User: What surface does this minibinder cover on its target, a glycosyl hydrolase from a Paenibacillus species?

Target: MNRAGDGSTDKDWKYTYNQGVYIGAAIELYRIKGQAAYLEDARQTFSAAVKELADPQSGILPDEGNGDGGLFKGILVRYAAEWVKADPEVSEAVSFLHRNAERLWESGKGADGALFGTDWSRPPAGIVQLSSQLSGIKLLERMAELSRITGS

Starting binder: SFEKLISFYSFLLDLFDENDDSFSDFFSRVELDVNLTPSEQIFEIMDTAIQMSDDFNMSDDEFMELFEDFELELN

Reply: It covers a helical face bearing the target's Leu130, Leu134 and Ile137, edged by Arg78, Lys138 and Arg142 in one direction and Asp68 in another, plus the strand from Ile127 to Gln129. Every structure and outcome here is a computed prediction, not a laboratory measurement. Each candidate is compared with the template, the best design so far.

User: The binder's Tyr9 rests on the target's Leu130, Gln133 and Ile137, while Ser24 grazes Asp68 and Leu71. Do phenylalanine in place of Tyr9 and alanine in place of Ser24 tend to improve or spoil binding?

Reply: They are predicted to spoil it. Phe9 adds the target's Leu115 and Leu134, and Ala24 still only grazes. Some packing elsewhere is lost, but the contacts offer no clear explanation.

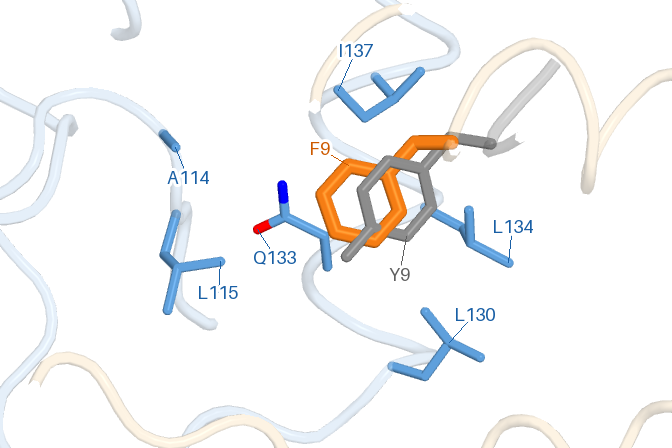
Phenylalanine in place of Tyr9 near the target's Leu130, Gln133 and Ile137, with the old side chain gray, the new one orange and target residues blue. In every panel, a dashed line is a polar contact in that particular model; only those that persist from model to model count as bonds in the text.

User: Classify isoleucine in place of Phe27 with arginine in place of Leu32. Phe27 lies against the target's Leu71, Leu130, Ser131 and Leu134, and Leu32 against Leu115. Both also form backbone hydrogen bonds.

Reply: Predicted binding is greatly decreased, with no reliable bound arrangement. Losing the ring or putting charge on a hydrophobic patch could each be responsible.

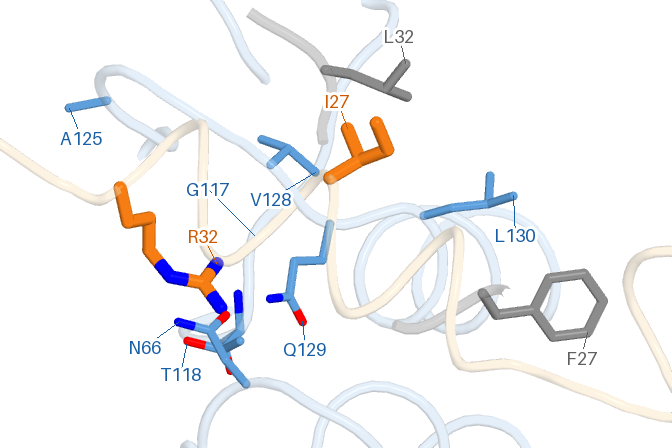
Isoleucine in place of Phe27 and arginine in place of Leu32, overlaid on the template's pose near the target's Val128, Gln129 and Leu130.

User: Does isoleucine in place of Leu5, with methionine in place of Leu13, enhance binding? Leu5 brushes the target's Ala114, and Leu13 sits on Leu134, Ile137 and Lys138.

Reply: No, predicted binding is essentially unaltered. Ile5 makes no lasting contact. Met13 loses the target's Ile137 but keeps Leu134 and Lys138, so another flexible hydrophobic chain seems adequate.

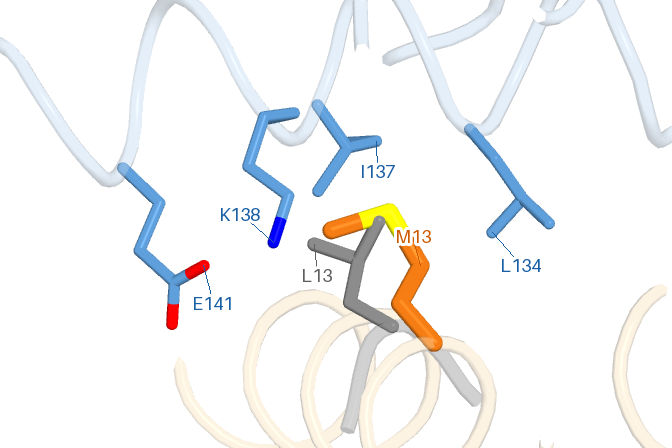
Methionine in place of Leu13 beside the target's Leu134, Ile137 and Lys138.

User: Take phenylalanine in place of the grazing Ser24 and asparagine in place of Ser28, whose side chain hydrogen-bonds to the backbone of the target's Gly67. Would dropping this candidate mean missing a better binder?

Reply: No, it is expected to bind about the same. Phe24 meets the target's Asp68 and Leu71, and Asn28 hydrogen-bonds to Asp68 and Ser131 instead, perhaps an even trade.

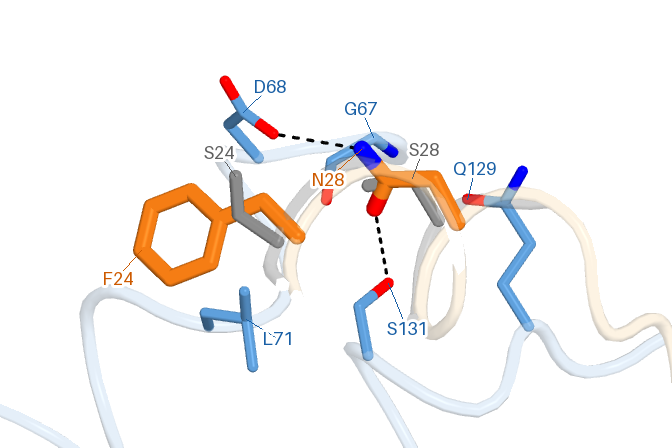
Phenylalanine in place of Ser24 and asparagine in place of Ser28 near the target's Gly67, Asp68 and Leu71.

User: Rate leucine in place of Tyr9 with threonine in place of Ser28 for affinity. The originals contact the target's helical face and Gly67, respectively.

Reply: Strongly negative in the prediction, which finds no dependable docking. Leucine may cover too little of the helix, or branched threonine may crowd the target's Gly67.

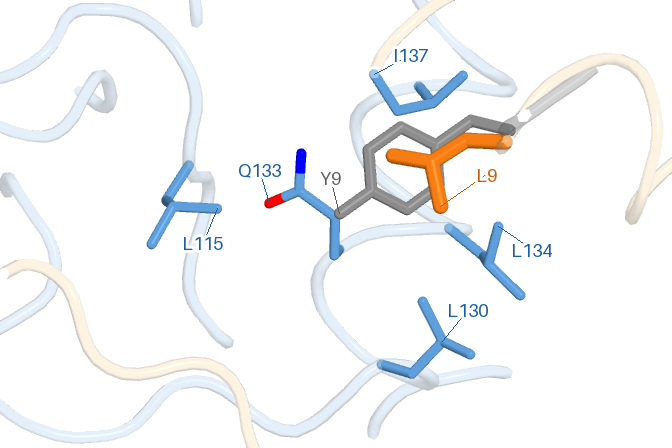
Leucine in place of Tyr9 by the target's Leu130, Gln133 and Ile137.

User: What are alanine in place of Ser24 and lysine in place of Ser39 likely to do? Ser24 skims the target, and Ser39 has no regular partner.

Reply: Likely nothing to predicted binding. Both positions stay peripheral. This suggests that Phe9, rather than Ala24, caused the first candidate's predicted decline.

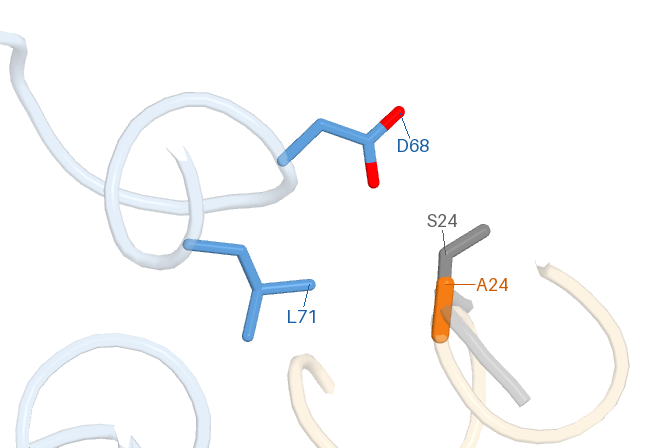
Alanine in place of Ser24 near the target's Asp68 and Leu71.

User: Do aspartate in place of Ser28 and glycine in place of Val30 improve or spoil binding? Ser28 meets the target's Gly67, and Val30 holds Leu130 through side chain and backbone.

Reply: They spoil predicted binding badly. Asp28 brings negative charge close to the target's Asp68, while Gly30 keeps only the backbone bond. Repulsion and lost packing may both contribute.

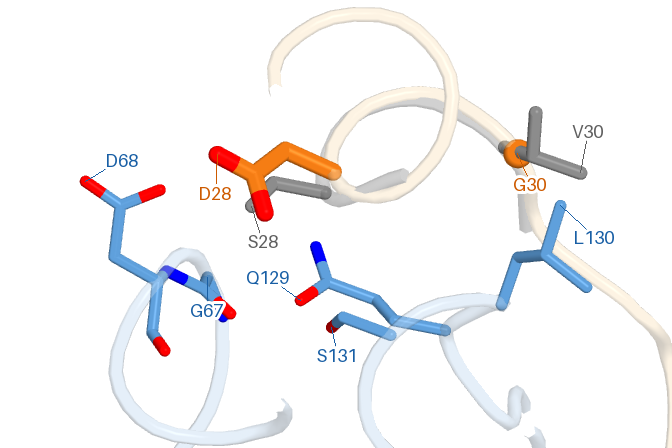
Aspartate in place of Ser28 and glycine in place of Val30 by the target's Asp68 and Leu130.

User: Classify methionine in place of Phe16 with lysine in place of Ser28. Phe16 leans on the target's Leu71 and Ile75, and Ser28 bonds to Gly67.

Reply: Predicted binding is increased, and this becomes the template. Lys28 forms a salt bridge with the target's Asp68, Met16 moves onto Leu134, and the binder's Tyr9 gains a hydrogen bond to Gln133. Complementary charge is a plausible reason, though neither replacement appears alone.

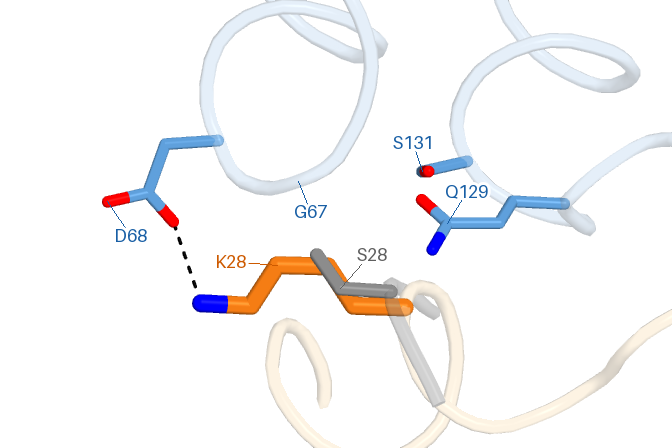
Lysine in place of Ser28 beside the target's Gly67 and Asp68.

User: Does leucine in place of Phe27, with valine in place of Leu32, enhance binding? Phe27 now covers the target's Leu130, Ser131 and Leu134, and Leu32 still meets Leu115.

Reply: No, it sharply reduces predicted binding, leaving no trustworthy pose. Both replacements are hydrophobic but smaller, so size and shape probably matter at one or both positions.

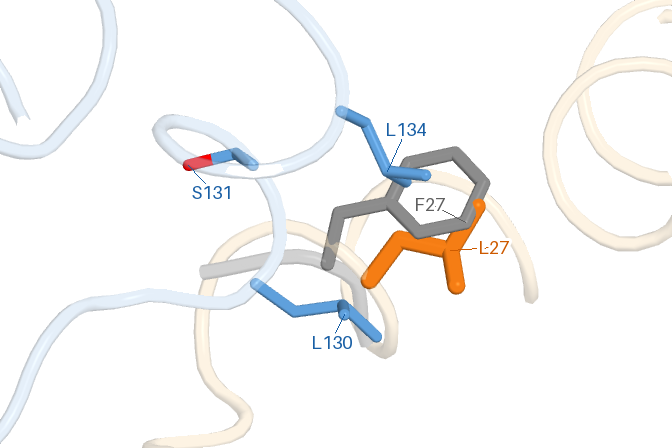
Leucine in place of Phe27 near the target's Leu130, Ser131 and Leu134.

User: Would I miss a better binder by dropping tryptophan in place of Tyr9 with tyrosine in place of Phe26? Tyr9 bonds to the target's Gln133 and touches Ile137, while Phe26 now skims Leu130.

Reply: No, predicted binding declines. Tyr26 settles on the target's Leu130, and Trp9 adds Leu130 and Leu134 but loses the Gln133 hydrogen bond. Broader packing may not make up for tyrosine's hydroxyl.

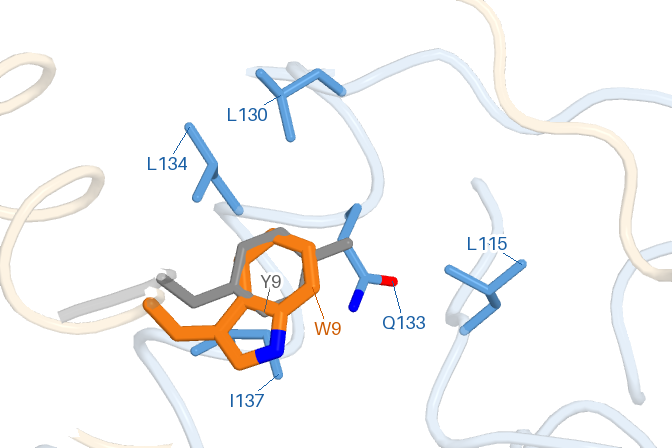
Tryptophan in place of Tyr9 against the target's Leu130, Gln133, Leu134 and Ile137.

User: Rate phenylalanine in place of Val30 with glutamate in place of Val34. Val30 sits on the target's Leu130, and Val34 on Leu115 and the loop from Pro124 to Gly126.

Reply: Very negative for predicted affinity, with no convincing complex. A ring may be too bulky at position 30, and a carboxylate may suit the nonpolar site at 34 poorly.

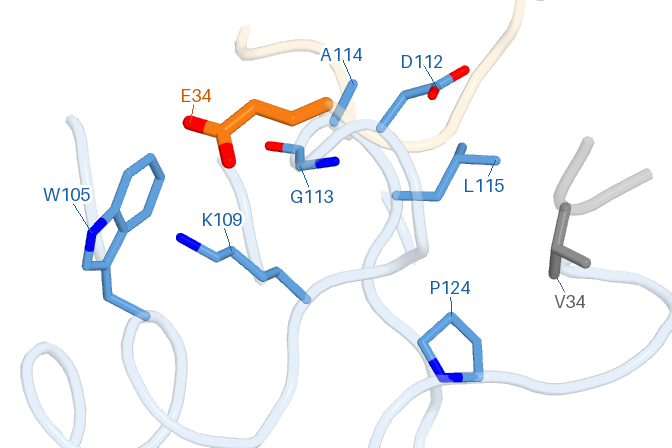
Glutamate in place of Val34, overlaid on the template's pose near the target's Asp112, Leu115 and Pro124.

User: What are tyrosine in place of Leu5 and glutamine in place of Asn35 likely to do? The originals just brush the target's Ala114 and Asp112, respectively.

Reply: Likely nothing, by the prediction. Tyr5 hydrogen-bonds to the target's Gln133 and the Ala114 backbone, while Gln35 finds no stable partner. Bonds at the rim may gain little over bonds to water.

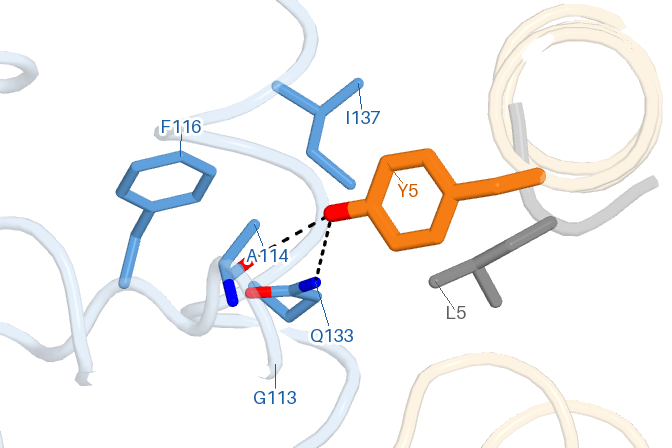
Tyrosine in place of Leu5 near the target's Ala114 and Gln133.

User: Do proline in place of Asp21 and serine in place of Asp33 improve or spoil binding? Asp21 has no consistent contact, and Asp33 grazes the target's Leu115, Gly126 and Ile127.

Reply: They are predicted to improve it, and both enter the template. Neither gains contacts, though the binder's Tyr9 now reaches the target's Leu134 and Met16 reaches Lys138. The cause is unclear; proline might steady the second helix, or shedding negative charge might help.

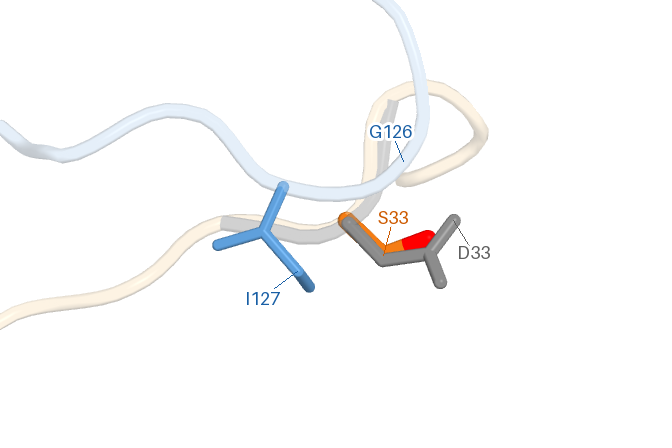
Serine in place of Asp33 beside the target's Gly126 and Ile127.

User: Classify glutamine in place of Tyr9 with arginine in place of Leu36. Tyr9 engages the target's Gln133, Leu134 and Ile137, while Leu36 skims Asp112.

Reply: Predicted binding is steeply decreased, and no credible pose emerges. Glutamine can hydrogen-bond but lacks the ring's packing surface, a likely cost, although Arg36 could share the blame.

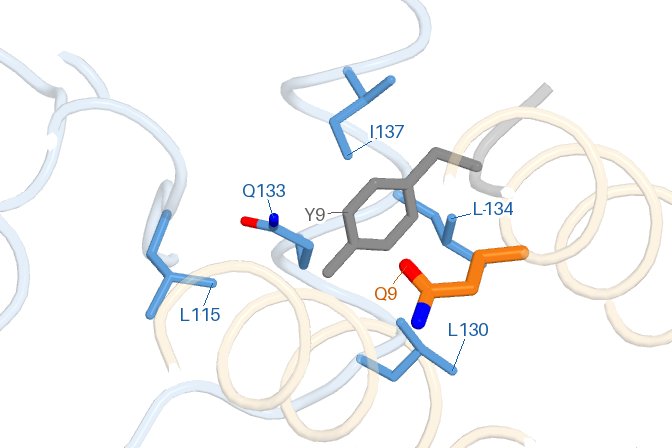
Glutamine in place of Tyr9, overlaid on the template's pose by the target's Gln133, Leu134 and Ile137.

User: Does tryptophan in place of both Asp17 and Leu32 enhance binding? Asp17 contacts the target's Arg78 and forms salt bridges with Lys138 and Arg142. Leu32 rests on Leu115.

Reply: No, modelled binding falls heavily and the binder shifts. Trp17 only grazes the target's Leu71 and Arg78, while Trp32 extends to Leu130 and Gln133. The lost salt bridges and the added bulk are both suspects.

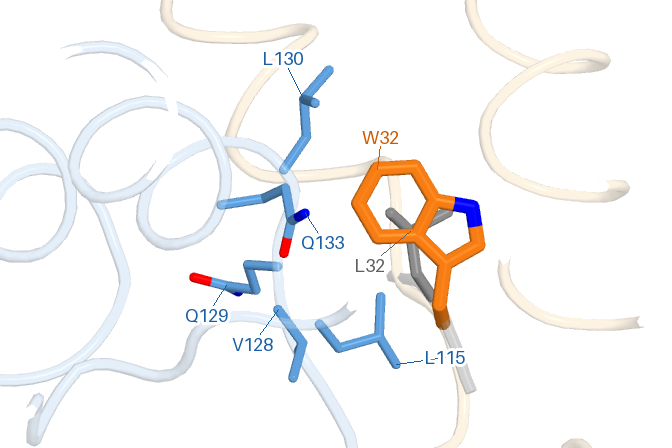
Tryptophan in place of Leu32 by the target's Leu115, Leu130 and Gln133.

User: Would dropping tyrosine in place of Leu13 with serine in place of Asp17 mean missing a better binder? Leu13 touches the target's Leu134, Ile137, Lys138 and Glu141, and Asp17 its basic cluster.

Reply: No, predicted binding declines severely. Tyr13 bonds to the backbone of the target's Gly74 but leaves Ile137 and Glu141. Ser17 merely brushes Arg78, so the missing negative charge probably contributes.

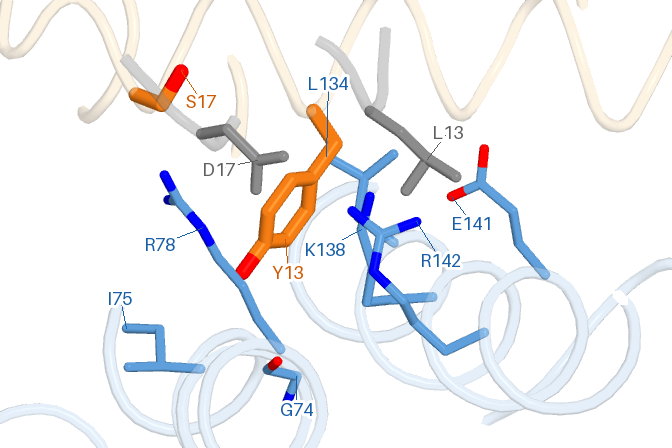
Tyrosine in place of Leu13 and serine in place of Asp17 near the target's Gly74, Arg78, Lys138 and Arg142.

User: Rate asparagine in place of the salt-bridging Asp17 with valine in place of Ile45, which touches the target's Leu130.

Reply: Strongly negative, with no reliable predicted complex. Asparagine keeps aspartate's shape without its charge, again suggesting that the salt bridges matter, though the shorter Val45 may also weaken packing.

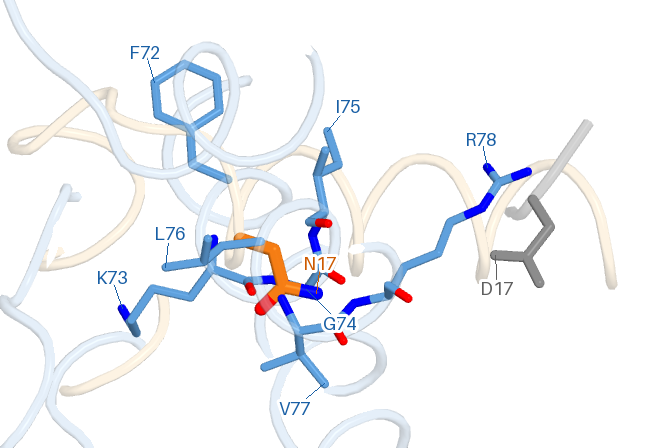
Asparagine in place of Asp17, overlaid on the template's pose near the target's Gly74, Ile75 and Arg78.

User: Which design is best overall?

Reply: The template carrying Met16, Pro21, Lys28 and Ser33. It has a confidently modelled interface and is predicted to bind far better than the start.

Final binder: SFEKLISFYSFLLDLMDENDPSFSDFFKRVELSVNLTPSEQIFEIMDTAIQMSDDFNMSDDEFMELFEDFELELN

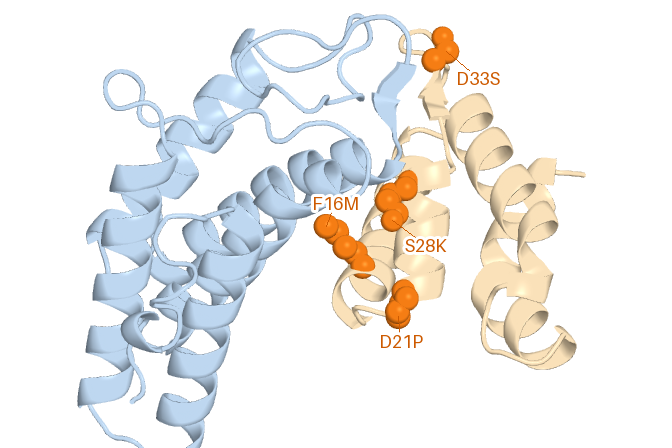
The final complex, with the target pale blue, the binder pale orange and side chains that differ from the start as orange spheres.

User: What does this target want from a binder?

Reply: The predictions favor hydrophobic cover over the target's Leu130, Leu134 and Ile137, supplied by the binder's Tyr9, Leu12, Leu13, Met16, Phe27, Val30 and Ile45. Tyrosine fares best at 9, offering a ring and a hydroxyl for the target's Gln133, while 13 tolerates methionine. The binder's Leu32 and Val34 add packing, along with backbone bonds to the target's Val128 and Gly126.

They also favor complementary charges at the edges: aspartate at binder position 17 for the target's Lys138 and Arg142, and lysine at 28 for Asp68. Binder positions 5, 24, 35 and 39 look permissive.

Because the replacements come in pairs, individual blame is uncertain. Still, the predictions argue against neutralizing binder position 17, putting an acid at 28, charging 32 or 34, or resizing the side chains at 27, 30 and 32.